Interviewer: The target is a glutaredoxin family protein from Actinomycetota.

Target sequence: MSLVLFSRPGCHLCDDARVILDRLGEPYEEVDITVDDALHAAYLERIPVVALDGKELFELFVDEPALRGRLDRVNRR

Starting binder: NLTKKDKWALDFLQMAIELTAAIRSLLAAGVSPSVLRKRVKRRKARLAYMRRHLKNASALTKAILNEVASMLEELLREVEAAMN

A model of the two together, with the target as the first chain:
Amino acid sequence: MSLVLFSRPGCHLCDDARVILDRLGEPYEEVDITVDDALHAAYLERIPVVALDGKELFELFVDEPALRGRLDRVNRR
Amino acid sequence: NLTKKDKWALDFLQMAIELTAAIRSLLAAGVSPSVLRKRVKRRKARLAYMRRHLKNASALTKAILNEVASMLEELLREVEAAMN
Repeated sequence: MSLVLFSRPGCHLCDDARVILDRLGEPYEEVDITVDDALHAAYLERIPVVALDGKELFELFVDEPALRGRLDRVNRR
Repeated sequence: NLTKKDKWALDFLQMAIELTAAIRSLLAAGVSPSVLRKRVKRRKARLAYMRRHLKNASALTKAILNEVASMLEELLREVEAAMN
């Protein structure tokens, strides 16, 4: 399972998304799009973006109940 | 001082500034205007979505988002002019 937050420093909407991800308690990788020209080009106008297993699920606002439901399905072991 | 909605609007303003600079640079470098048009239209759609979340927003928030809308409309016209 790969949970990723695409973000940048100084982004308030990204801060809000991070709070939600932290509250869910699932490990995630945060990717700063400003460190790579390809990432910047792909995500500049789209952040914050939350992806799970390479599928972009949320852009701008994270639906916490929906994300929790998806994580619960993946973590059923 | 600044509300959460003010901060969201400021994010959109900062992004509009950065996107404008990026799109203008790419136009000057010869990147296809049709590709760039898609990026601008995507951001305009996100702005519309944000505005629906900001009903009852302060006058400051609305003014910021009106400026963002104006910036994106101007940028879209610039890109579309380059398509001919």

All structures and binding effects here are computed by a model, not measured.

The first variant carries Y49M and H53Q, where both original residues rest against target F61. What happens?

Designer: Predicted binding is essentially unchanged, so the parent sequence stays. Binder Q53 still meets target F61, while M49 has no lasting contact, suggesting that neither original ring is essential here.

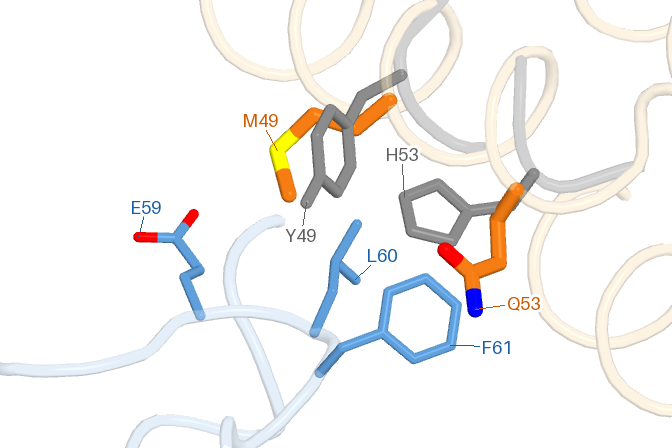
Y49M and H53Q beside target E59, L60 and F61, with old side chains gray, new ones orange and target residues blue. The close-ups each come from a single predicted structure, whose polar contacts are dashed; the text follows the consensus of the predictions, so the two can differ.

Interviewer: What about F12L, M15V and R43E? Binder F12 touches target L13 and L60, M15 meets target L44, E45 and I47, and R43 hydrogen-bonds to the target's E45 backbone.

Designer: Binding is predicted to be weaker. Binder L12 loses both partners, V15 loses target I47, and E43 only grazes target E45. Shorter side chains and charge repulsion may both contribute.

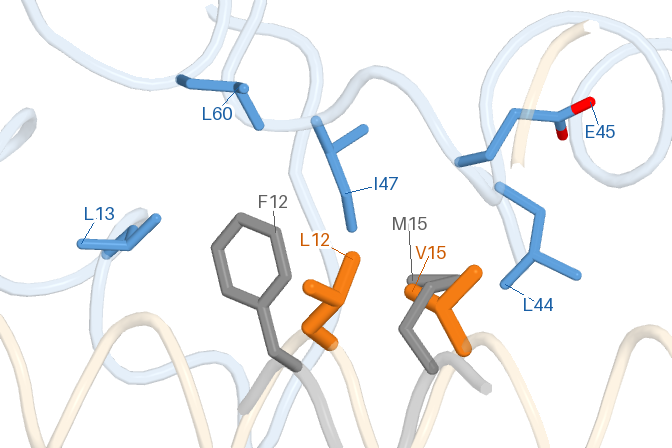
M15V and F12L with target L13, L44, E45, I47 and L60.

Interviewer: And W8F with M15Q? Binder W8 lies against target L13 and F61 and hydrogen-bonds to D16, while M15 spans target L44, E45 and I47.

Designer: Predicted binding is much stronger, and this becomes the parent sequence. Binder F8 nestles among target H12, L13, D16 and F61, Q15 hydrogen-bonds to the target's I47 backbone, and K4 gains a salt bridge to target D16. The smaller ring may fit better and the amide may satisfy an exposed backbone group, but their contributions are not separated.

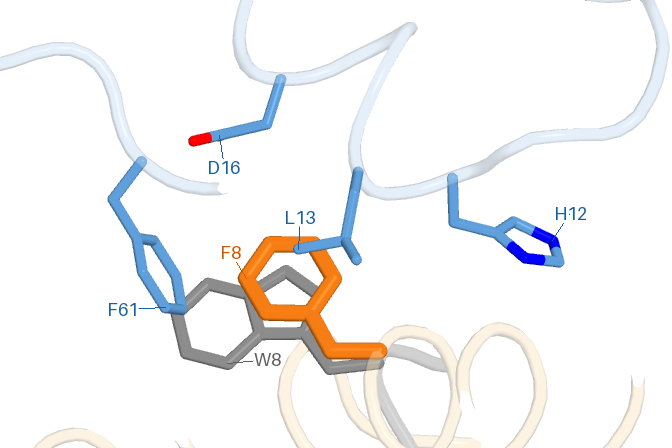
W8F among target H12, L13, D16 and F61.

Interviewer: Q15Y and M50I replace that glutamine and a methionine touching target L13 and F61. How do they fare?

Designer: They give much weaker predicted binding, with no reliable placement of the binder. Tyrosine may be too bulky to preserve the backbone bond, and branched isoleucine may fit poorly.

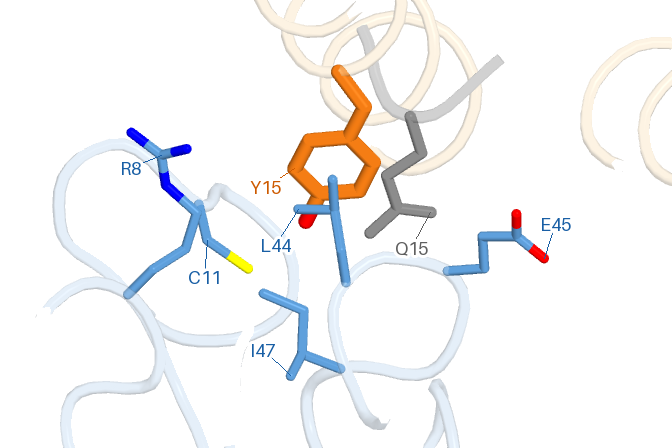
Q15Y with target R8, C11, L44, E45 and I47.

Interviewer: What of A22L and L26R? Binder A22 just brushes target L44, and L26 has no consistent partner.

Designer: Modelled binding is much stronger, so both join the parent sequence. Binder L22 covers target A41 and L44, while R26 only skims A41, and binder F12 loses its contacts. Leucine plausibly fills a nonpolar gap, although arginine could also contribute.

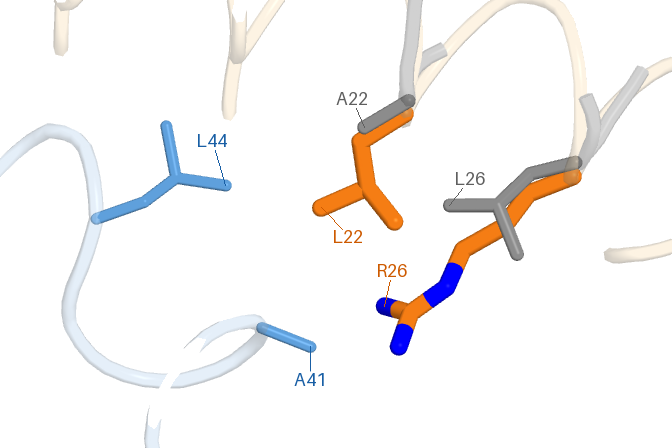
A22L and L26R near target A41 and L44.

Interviewer: Then come D6E and K7E. Binder D6 makes no stable contact, and K7 leans on target H12.

Designer: The prediction is weaker binding. Binder E7 still touches target H12, and F12 regains its partners, while Y49 loses target L60. These contacts do not clearly explain the decline.

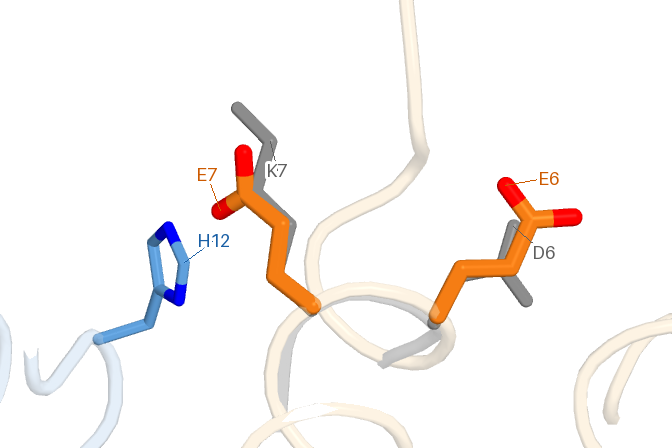
K7E and D6E with target H12.

Interviewer: How about Q15V and H53F, where the old residues bond to the target's I47 backbone and touch its F61, respectively?

Designer: Predicted binding becomes much weaker. The binder shifts, its F53 misses target F61, and its F8 loses target H12 and D16. Binder V15 touches target L44 and E45 but cannot form a side-chain hydrogen bond, which may remove an anchor.

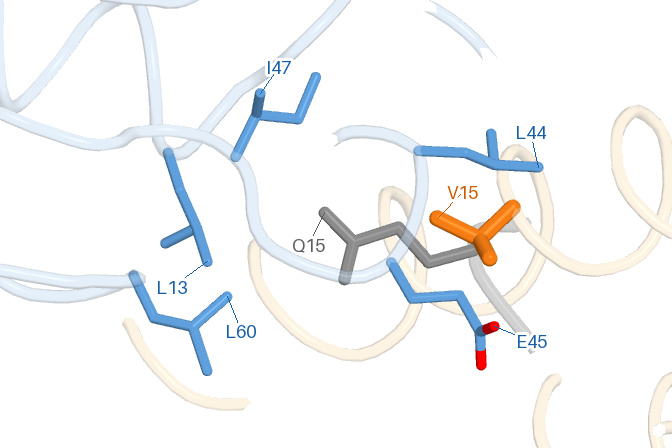
Q15V with target L13, L44, E45, I47 and L60.

Interviewer: Suppose D6E and K7E come with H53Q. Of the original residues, K7 meets target H12 and H53 meets target F61.

Designer: Binding is computed to be weaker than for the parent sequence. Binder E7 keeps its contact, but Q53 loses target F61 and Y49 loses target L60. Adding glutamine apparently fails to rescue the acidic pair.

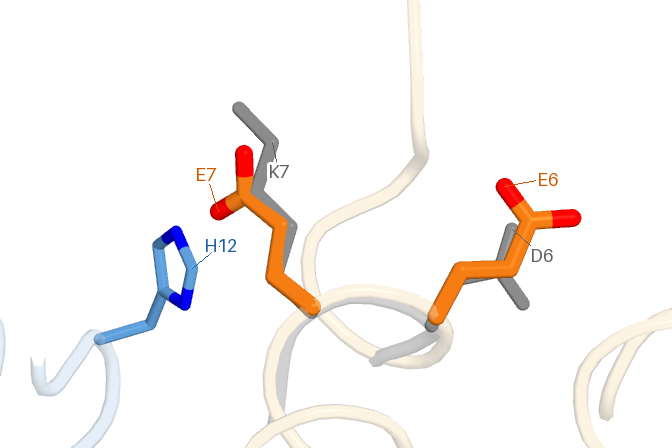
K7E and D6E beside target H12.

Interviewer: And L13K with H53Q? The binder's L13 has no regular target contact, while its H53 sits against target F61.

Designer: Much weaker binding is predicted. Neither new residue engages the target, and binder F8 loses target H12 and D16. Perhaps the leucine supports the binder's own fold, which a charged lysine could disturb.

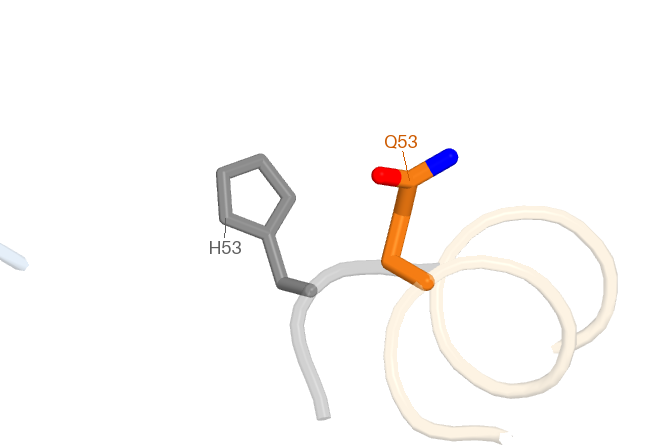
H53Q in superimposed binders, with no target residue near enough to draw.

Interviewer: L22G and R42K change the leucine on target A41 and L44, and an arginine that pairs with target E59 near target R46. What follows?

Designer: Predicted binding is far weaker, and the binder's position is uncertain. Glycine removes the nonpolar side chain and may loosen the first helix, though lysine's role is unresolved.

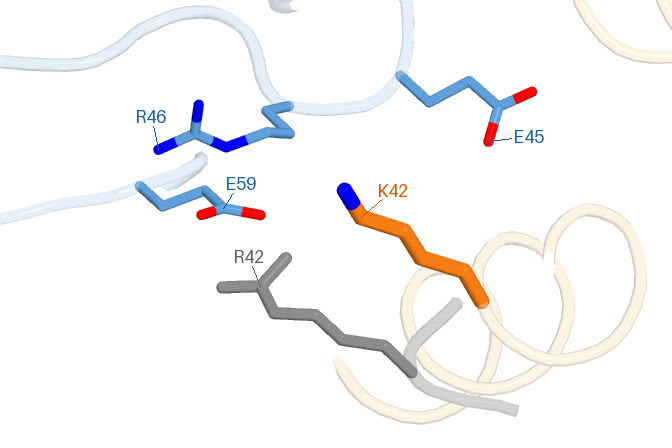
R42K with target E45, R46 and E59.

Interviewer: Consider F8D, Q15M and R43Q. Binder F8 contacts target H12, L13, D16 and F61, while Q15 and R43 bond to the target backbone.

Designer: This variant has much weaker predicted binding. The binder moves, with D8 scarcely reaching target H12. Binder M15 touches target C11, L44 and I47 without the hydrogen bond, while Q43 retains its own. Aspartate probably suits a partly nonpolar site beside target D16 poorly.

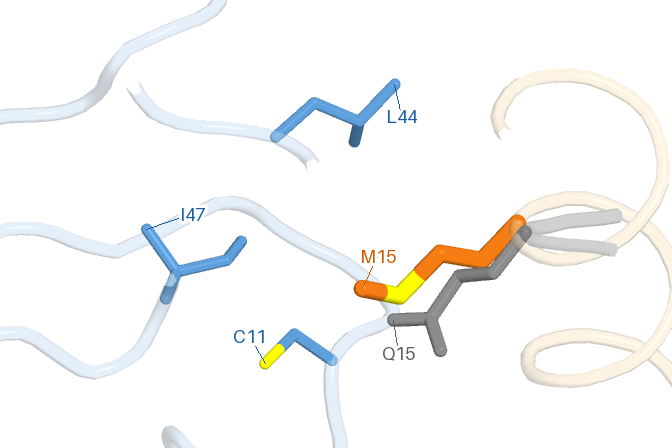
Q15M in superimposed binders, with target C11, L44 and I47.

Interviewer: F8M and D11R replace that same ring and an aspartate that hydrogen-bonds to the backbone of target H12 and L13. The result?

Designer: Modelled binding is much weaker, and no dependable arrangement emerges. Aspartate likely accepts bonds from backbone amides at the start of a target helix, which arginine cannot do. Losing the ring may add to the cost.

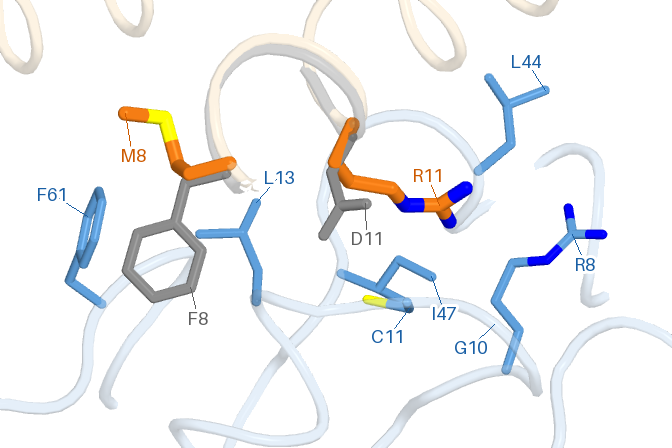
D11R and F8M overlaid on the parent's pose, with target residues including R8, C11, L13 and F61.

Interviewer: What about K7E, R43Q and H53Q together? The old residues contact target H12, E45 and F61, respectively.

Designer: Predicted binding is stronger, and all three enter the parent sequence. Each keeps its partner, with Q43 still bonding to the target's E45 backbone. Binder F12 regains target L60, binder R42 leaves target R46 and E59, and binder R46 now lies against target R46. Less positive charge near that target arginine may help, but no replacement is tested alone.

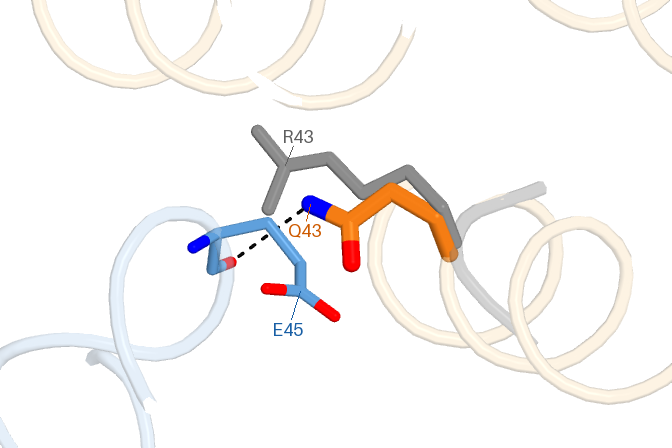
R43Q beside target E45.

Interviewer: Now take R39Y and M50I. Binder R39 bonds to the target's A41 backbone and forms a salt bridge with its E45, while M50 touches target L13, L60 and F61.

Designer: Binding comes out much weaker in the prediction. The binder is displaced, Y39 merely rests on target E45, and I50 has no stable partner. Losing the charge pair and methionine's reach could both matter.

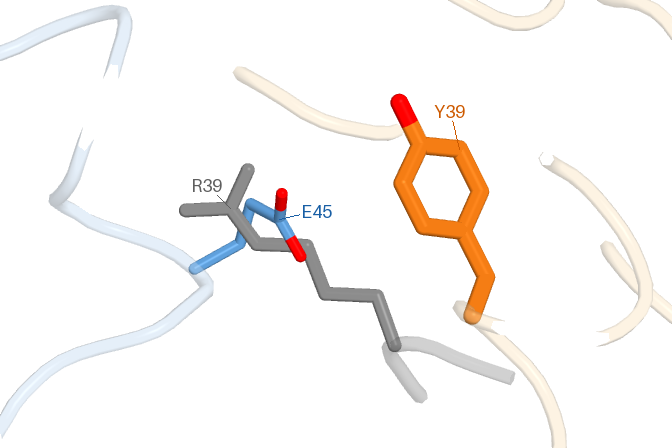
R39Y in superimposed binders, with target E45.

Interviewer: How do F8D and Q15M behave in this parent sequence? The ring has its same partners, and binder Q15 bonds to the backbone of target L44 and I47.

Designer: Again, predicted binding is much weaker. The binder repositions, D8 hardly touches target H12, and M15 lies against target R8 and C11. Binder D11 also loses its bond to the target's H12 backbone, suggesting that these anchors depend on each other.

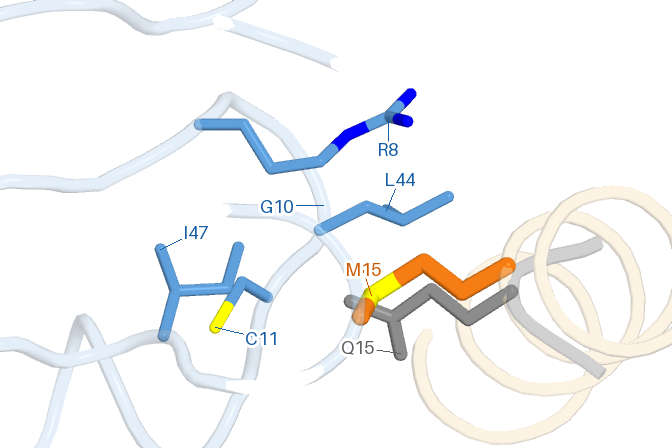
Q15M in superimposed binders, with target R8, G10, C11, L44 and I47.

Interviewer: And F8L with R46F? Binder F8 sits by target H12, L13, D16 and F61, while binder R46 touches target R46 and L60 and pairs with E59.

Designer: Expected binding is far weaker, without a trustworthy pose. Phenylalanine cannot keep the salt bridge, and leucine may fill the ring's site poorly.

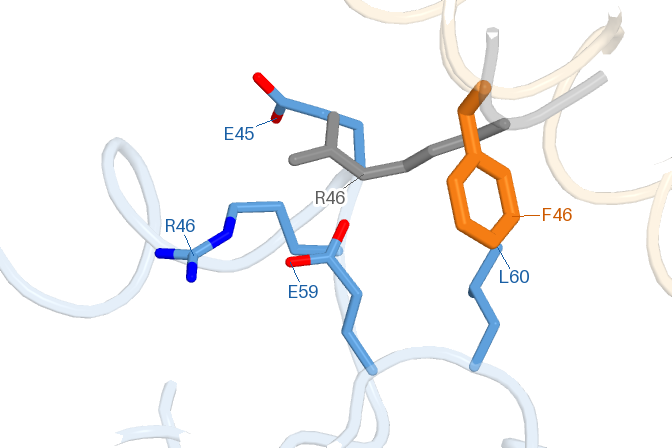
Binder R46F with target E45, R46, E59 and L60.

Interviewer: What about L22M and Y49L? Binder L22 covers target A41 and L44, and Y49 covers target L60 and F61.

Designer: Predicted binding is about the same, so the parent sequence stands. Both new residues keep those partners, suggesting some freedom among sizeable nonpolar side chains.

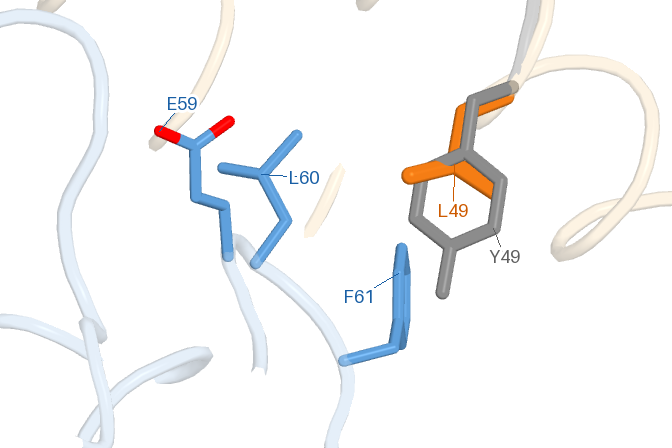
Y49L beside target E59, L60 and F61.

Interviewer: Which design comes out best overall?

Designer: The one carrying K7E, W8F, M15Q, A22L, L26R, R43Q and H53Q. Its interface is confidently modelled, and its predicted binding is much stronger than at the start.

Final sequence: NLTKKDEFALDFLQQAIELTALIRSRLAAGVSPSVLRKRVKRQKARLAYMRRQLKNASALTKAILNEVASMLEELLREVEAAMN

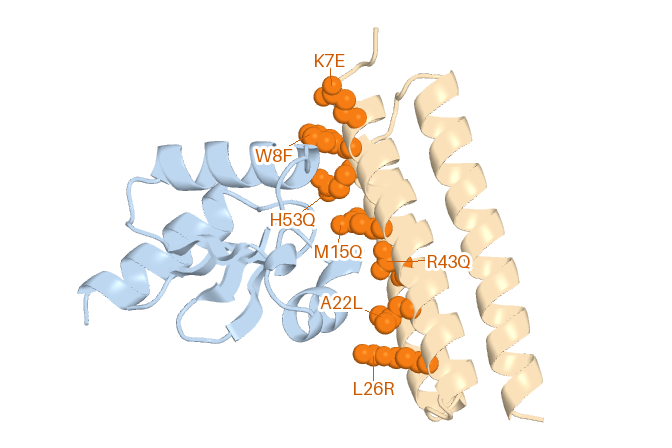
The final complex, with the target pale blue, the binder pale orange and side chains that differ from the start as orange spheres.

Interviewer: So what does this target want from a binder?

Designer: On the binder's first helix, the predictions favor phenylalanine at 8 against target H12, L13, D16 and F61. They favor aspartate at 11 and glutamine at 15 for bonding to the target backbone, and leucine or methionine at 22 over target A41 and L44.

On the second helix, they favor arginines at 39 and 46 to pair with target E45 and E59, a hydrogen-bond donor such as glutamine at 43, and methionine at 50 against target L13, L60 and F61. Binder position 49 is more tolerant.

They disfavor variants with aspartate at binder position 8, arginine at 11, lysine at 13, valine or tyrosine at 15, glycine at 22, isoleucine at 50, or aromatic rings at 39 and 46. Because every variant combines replacements, each single-position preference remains an inference.